The target was an ATPase from Enterobacteriaceae, possibly a single domain of it: MHQSGSVSLCRSAISVLVATALYSPIALASTVEYGETVDGVGLEKDIQLVYGTANNTKINPGGEQHIKEFGVSSNTEINGGYQYIEMNGTAEYSVLNDGYQIVQMGGAVNQTTLNNGVLQVYGARLAP

The starting binder was an antibody Fv with heavy and light variable domains: VH: QVQLVQSGAEVKKPGASVKVSCKGSGYDFIYRDIHWVRQAPGQRLEWIGEIFLHGSITKYNQKFKGRVTLTVDISASTAYMELSSLRSEDTAVYYCARIPPGSLVAIWGQGTLVTVSS VL: DVVMTQSPLSLPVTPGEPASISCRSSQSLLYRNGYNFLNWYLQKPGQSPQLLIYGASNRASGVPDRFSGSGSGTDFTLKISRVEAEDVGVYYCMQKLHNPPTFGQGTKVEIK

Predicted structure:
């Protein structure tokens, strides 16, 4: 399978994938509470909510990380899943190899390395 | 323009269950947390739990462990709270709400009175 | 659970005069980013609670500037610089840092 057509449908693909993700019957969930820090978590068919801090997370196909208000992710490797950054959430030093980094209104992204995949920004501020 | 509209008052007998609905508006409903809070007569507000609507991820106050279930119907833009094995002390006004941090809009539903009497 | 203690529990006020409500938390609400996870709500008679102050000191949209919040850590204060008739109701502080989120007992403000 080759890369043809993958970039031209960013808006459409995002809309479809969001609806599909809402329906996943086997997704597991975990929460990083305020004041907690987790390190080195792999997400393959999991949803991680980050209120606290998540370091060195790997987001693989089927995985999702949602950075909530005041949540911080650092050094996240996105390899075919989704990273959502919500209002006042922050993602630092992410590496996007495939999949999606989606910055919602009021979210902050700092120092993302884009190798492949889709970076979508909805009214967020990009920090140097 | 953002609203949370709850289902009407309910009268239940001890041991029954109640399911309260909370209908939201706005196109980004699925990326929001919904909190549930109750207020018994003469008592302080008490947090019941929250649900992150995408993926139906829940967190519960352990006080209600095993008796409360939070769910969502995304296609209907409606969150639900079900409380089972009702007791008289569950008589309260039940609210759904968006509570900062985590929301650009802080709004509460109008409340649903649940009365548990024999 | 984190205990939120309000003082006073009843506050009769004269219109036009200032009012002050204290809220104390049994654990610090100050997060490492400098944010205090303390909200103030007003529940007017027959209504749902409405947010007045978030983050200890930030007024919510549409809240008059006669309302102000201050404090950090465990001790917080809500002030009304000049009480109006529409300000009657029960004021609650709420913490959302420690699970479960918890509310104070409420302070009933009424015109005397």

Residues are numbered sequentially along each chain shown. All structures and changes in affinity were computed, and none was measured.

The site spanned several target strands and their adjoining loops. The heavy chain covered target I47, L49, H66 and Y84 and formed salt bridges with target E33 and K68. Its CDR-H3 loop lay against target E69, F70 and M87, while the light chain gathered around the rings of target Y34 and F70. Each variant was made from, and compared with, the parent sequence, meaning the best design up to that point.

## Heavy F52S+P101Y

Heavy F52S+P101Y sharply decreased predicted affinity. In the parent sequence, heavy F52 had rested on target L49 and H66, and heavy P101 on target E69 and F70. The variant could not be placed reliably, and the effect of removing one ring could not be separated from that of adding another.

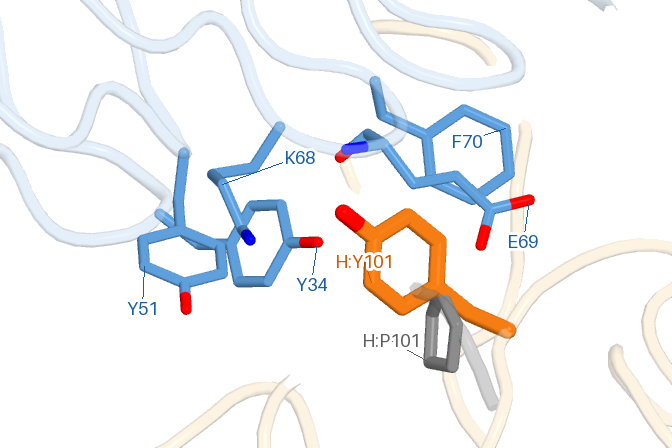
Heavy P101Y is overlaid on the parent pose, with the old side chain gray, the new one orange, and target Y34, Y51, K68, E69 and F70 blue. Only one of the repeated predictions is pictured each time, with dashes for its possible hydrogen bonds; the discussion ignores those that don't recur across predictions.

## Heavy D33W

With heavy D33W, predicted affinity fell steeply. The CDR-H1 aspartate had made a salt bridge with target K68 and a hydrogen bond to target Y51. The new binding geometry was uncertain, but a bulky, neutral tryptophan presumably could not replace the charge pairing.

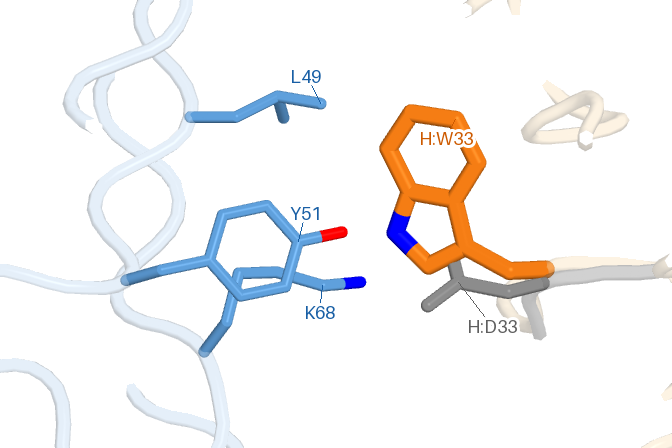
Heavy D33W is overlaid on the parent pose near target L49, Y51 and K68.

## Heavy G55Y

Predicted affinity decreased with heavy G55Y. This CDR-H2 glycine had only grazed target I47, and no dependable structure emerged for the variant. Tyrosine may have crowded the site or disfavored a backbone shape open to glycine.

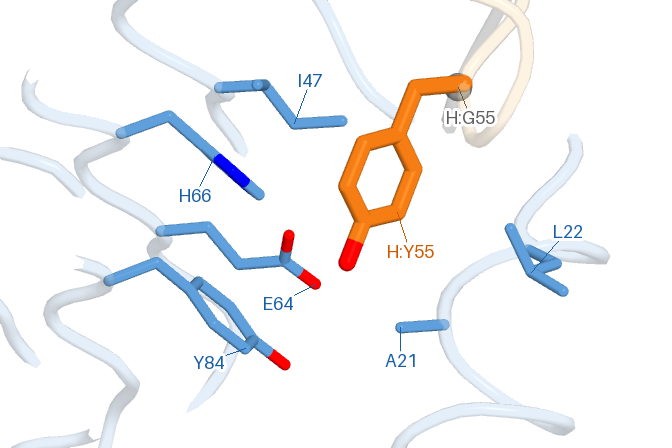
Heavy G55Y is overlaid on the parent pose near target I47, E64, H66 and Y84.

## Heavy E50S

Heavy E50S caused a large decrease in predicted affinity. The glutamate had made only marginal contact with target Y51, and the variant's placement was unresolved, so the contacts did not explain the loss.

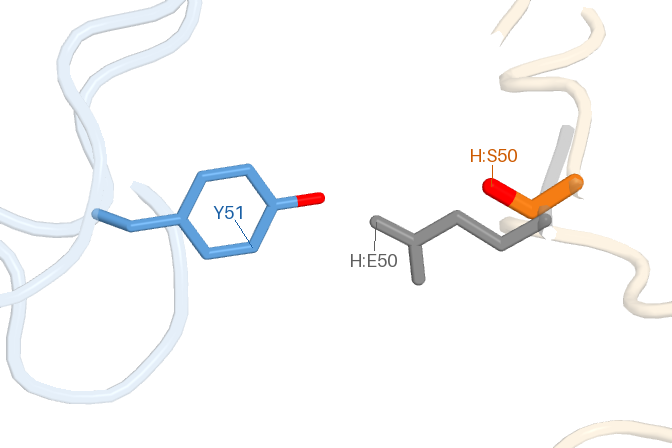
Heavy E50S is shown beside target Y51.

## Heavy I57R

Predicted affinity dropped substantially with heavy I57R. Isoleucine had occupied a nonpolar patch formed by target A29, I47 and L49. Although the variant gave no trustworthy complex, a charged arginine was probably a poor match for that hydrocarbon surface.

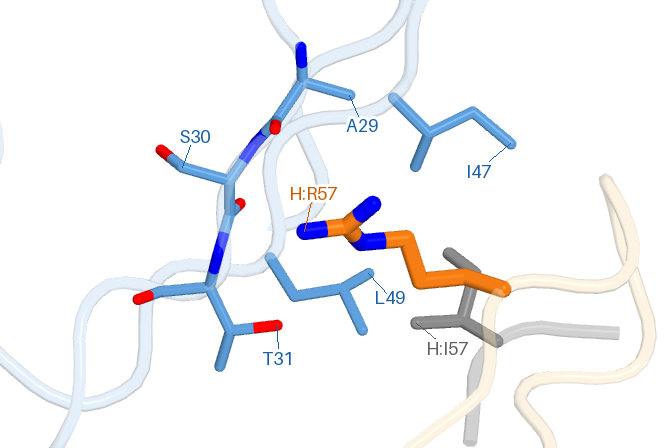
Heavy I57R is shown with target A29, S30, T31, I47 and L49.

## Light N33Y

Light N33Y increased predicted affinity and was carried into the parent sequence. Where asparagine had only brushed target F70, tyrosine packed against it, plausibly because a ring offered more surface to the aromatic partner. Elsewhere in CDR-L1, light R32 gained hydrogen bonds to the backbone of target G52 and F70, and light Y31 traded packing on target G35 for packing on target F70.

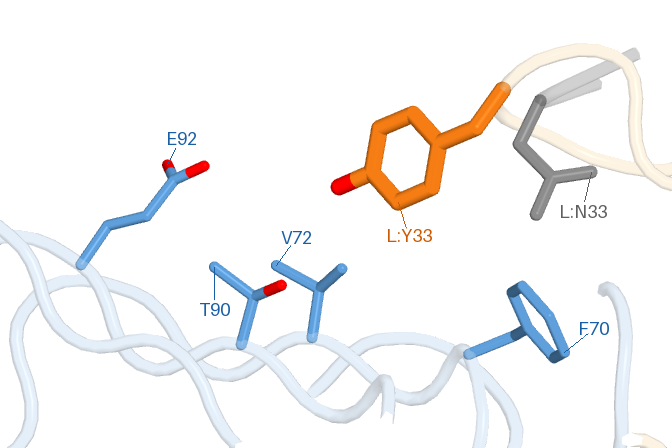
Light N33Y is shown with target F70, V72, T90 and E92.

## Heavy P101V

Heavy P101V raised predicted affinity and was retained. Valine kept the packing against target E69 and F70 and added a backbone hydrogen bond to E69. Proline lacks an amide hydrogen, so replacing it may have enabled this bond. Heavy G102 also gained a backbone hydrogen bond to target N88, although light Y31 lost contact with target F70.

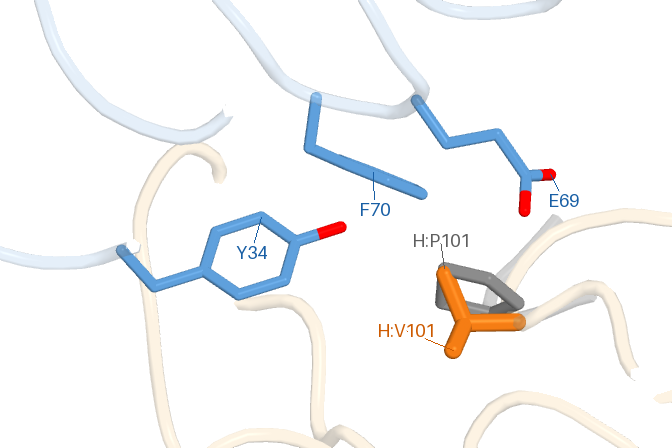
Heavy P101V is shown with target Y34, E69 and F70.

## Heavy K59H

A large decrease in predicted affinity followed heavy K59H. The lysine's salt bridge with target E33 gave way to a hydrogen bond and packing between histidine and target T31, and the binder shifted. Shorter and mostly uncharged, histidine apparently could not compensate for the lost ion pair.

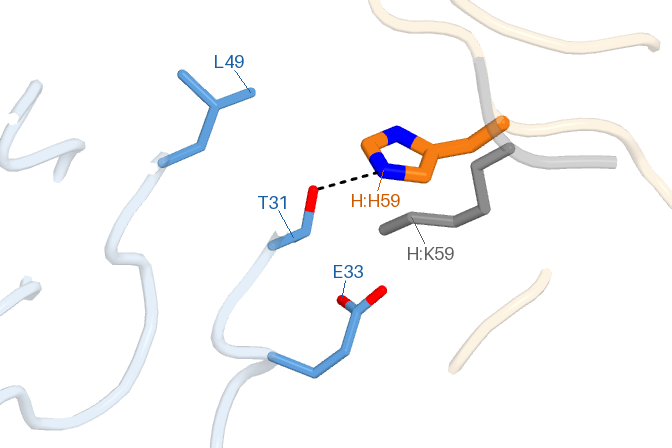
Heavy K59H is shown with target T31, E33 and L49.

## Light R32L

Light R32L lowered predicted affinity. Arginine had hydrogen-bonded to target T53 and the backbone of target G52 and F70, while leaning on target V72. Leucine, whose side chain cannot donate hydrogen bonds, made no lasting contact. Light Y33 also lost its packing on target F70, suggesting that arginine helped position its neighbor.

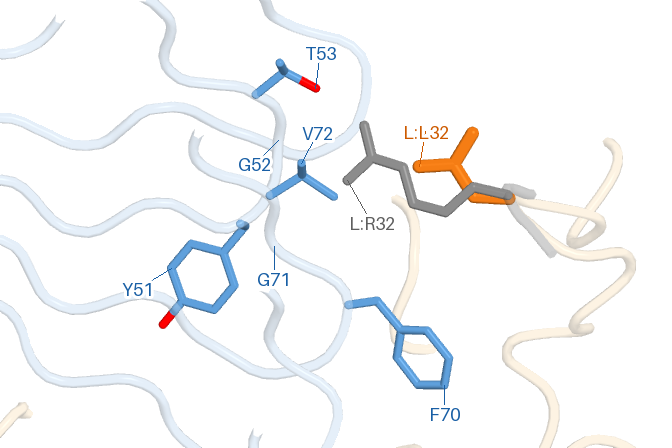
Light R32L is shown with target G52, T53, F70 and V72.

## Heavy R32S+L104E

Predicted affinity increased with heavy R32S+L104E, and both mutations joined the parent sequence. Neither position consistently touched the target just before or after the change, as heavy L104 had already lost its initial contact with target M87. Light Y31 regained packing on target G35, but the contacts offered little explanation, and neither mutation could be credited alone.

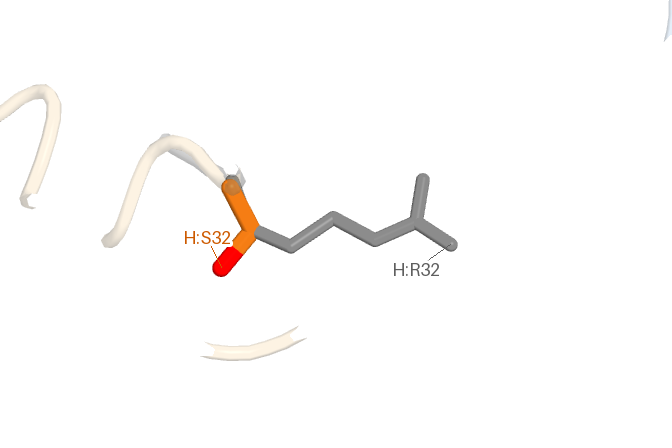
Heavy R32S is shown with no target residue close enough to draw.

## Heavy D33Y

Heavy D33Y greatly decreased predicted affinity. Tyrosine packed against and hydrogen-bonded to target K68, but the salt bridge was gone and the binder moved. Heavy V101 and G102 lost their backbone bonds to target E69 and N88, respectively, and heavy V101 came away from target F70. Together with heavy D33W, this suggested that a small acidic residue suited the position despite the like charge of nearby target E86.

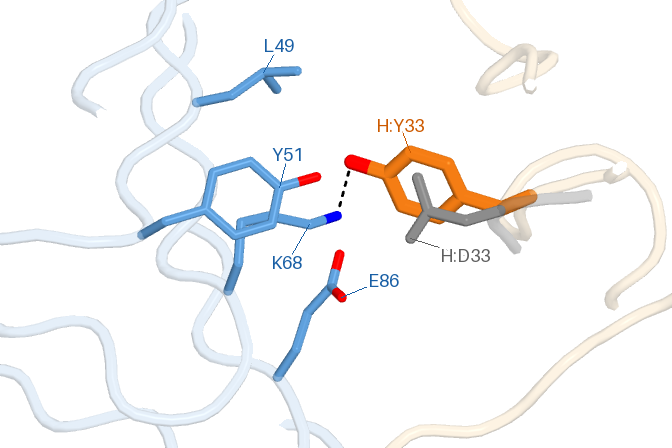
Heavy D33Y is shown with target L49, Y51, K68 and E86.

## Light F37N

With light F37N, predicted affinity decreased sharply. Phenylalanine had touched both target Y34 and F70, whereas asparagine held on to neither. A small polar amide seemed a poor substitute beside these rings, and new contacts from light Y31 and heavy S103 did not offset the change.

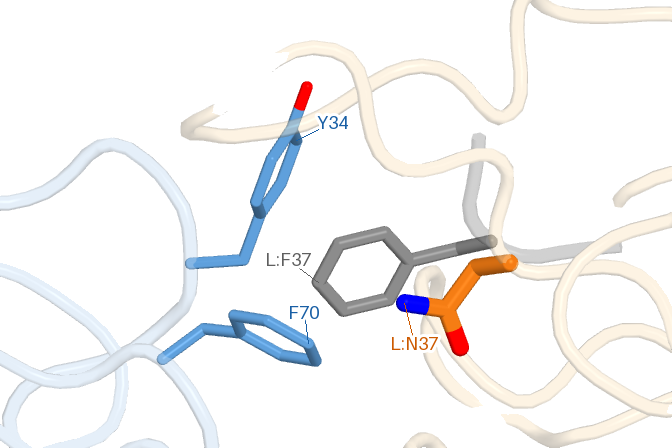
Light F37N is shown with target Y34 and F70.

## Light Y31T

Light Y31T brought a steep fall in predicted affinity. Tyrosine had lain against target Y34 and G35 and hydrogen-bonded to the G35 backbone. Threonine, probably too short to reach, kept none of these contacts. Light R32 also lost its bonds to the target backbone and its packing on target V72, so the disruption extended along the loop.

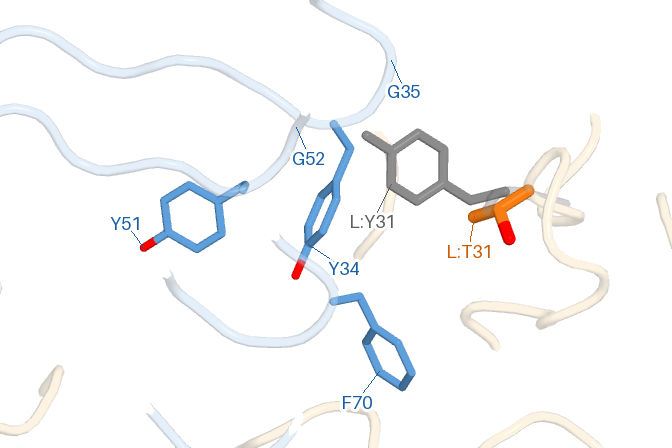
Light Y31T is shown with target Y34, G35, Y51, G52 and F70.

## Light F37W

Predicted affinity was much lower with light F37W. Tryptophan preserved the packing on target Y34 and F70 and also reached target E69. However, heavy V101 lost its backbone bond to target E69 and its packing on F70, and heavy G102 lost its bond to target N88. The larger ring may have gained its contact by crowding CDR-H3.

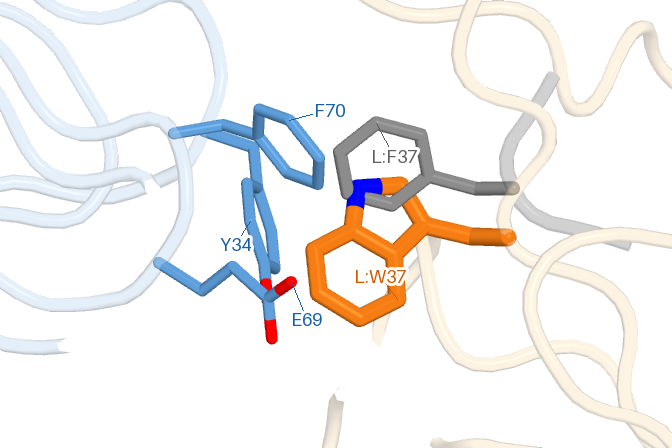
Light F37W is shown with target Y34, E69 and F70.

## Light F37A

Light F37A decreased predicted affinity. Alanine maintained no contact with target Y34 or F70, and heavy V101 stopped packing on target E69. The loss was smaller than with asparagine or tryptophan, suggesting that empty space here cost less than a polar group or excess bulk.

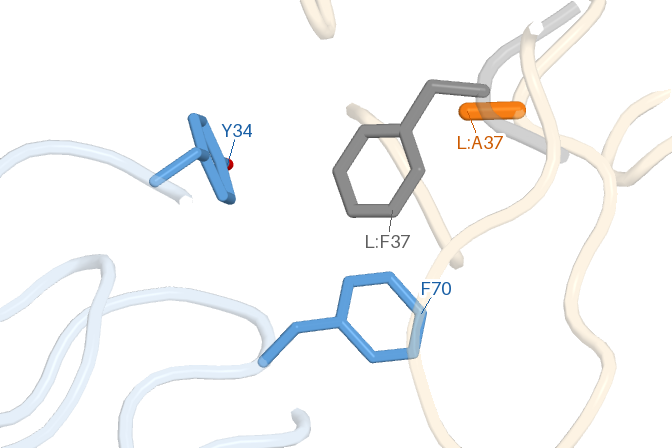
Light F37A is shown with target Y34 and F70.

## Heavy F52W

Predicted affinity declined with heavy F52W. Tryptophan kept contact with target L49 and H66 and extended to target I47, but heavy H54 no longer packed on target E64, and light Y31 moved its packing from target G35 to F70. The extra bulk may have disturbed the surrounding fit.

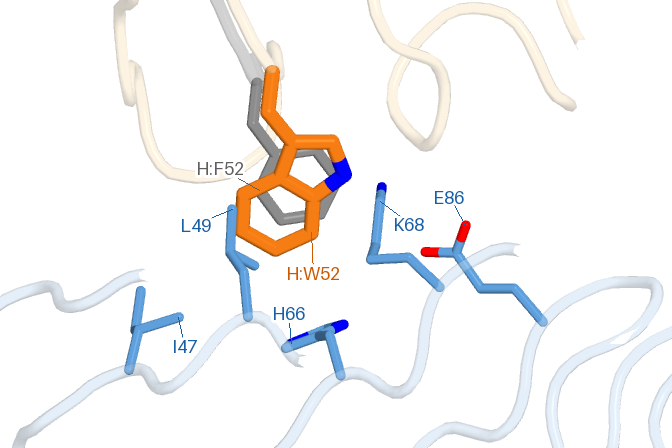
Heavy F52W is shown with target I47, L49, H66, K68 and E86.

## Heavy V101P

The reversion heavy V101P decreased predicted affinity. Proline still touched target E69 but lost the backbone bond to it and the packing on target F70, while heavy G102 lost its bond to target N88. Both bonds had appeared with valine, supporting the inference that they contributed to its advantage.

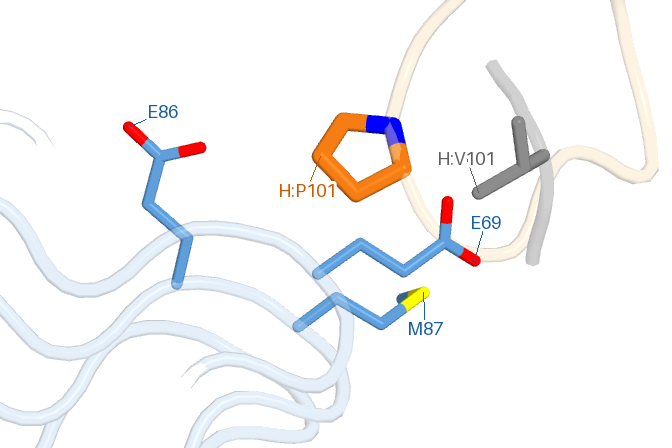
Heavy V101P is shown near target E69, E86 and M87, with the parent binder overlaid on the variant's pose.

## The resulting design

The best design combined light N33Y with heavy R32S+P101V+L104E, and its predicted affinity was far higher than that of the starting binder. Its interface was modelled with confidence.

Its sequence was: VH: QVQLVQSGAEVKKPGASVKVSCKGSGYDFIYSDIHWVRQAPGQRLEWIGEIFLHGSITKYNQKFKGRVTLTVDISASTAYMELSSLRSEDTAVYYCARIPVGSEVAIWGQGTLVTVSS VL: DVVMTQSPLSLPVTPGEPASISCRSSQSLLYRYGYNFLNWYLQKPGQSPQLLIYGASNRASGVPDRFSGSGSGTDFTLKISRVEAEDVGVYYCMQKLHNPPTFGQGTKVEIK

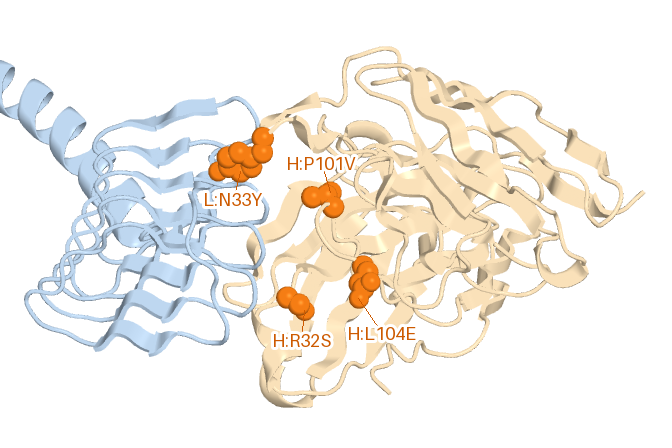
The whole complex is shown with the target pale blue, the binder pale orange, and side chains that differ from the start as orange spheres.

The predictions favored a binder that surrounded target Y34 and F70 with aromatic side chains: tyrosines at light 31, 33 and 35, and phenylalanine at light 37. Light Y35 was never varied, so its role rested on contacts alone. Arginine was preferred to leucine at light 32, where it bonded to the target backbone. At heavy 101, valine was preferred to proline, combining compact packing with a backbone able to bond to target E69.

Elsewhere on the heavy chain, the predictions favored aspartate at 33 opposite target K68, lysine at 59 opposite target E33, and nonpolar F52 and I57 around target L49. They also favored keeping heavy E50 and G55 and adopting heavy S32 and E104 as a pair, for reasons the contacts left open. The changes to avoid were those that removed a salt bridge, put charge on the nonpolar patch, shortened light Y31 or F37, or enlarged either interface phenylalanine to tryptophan.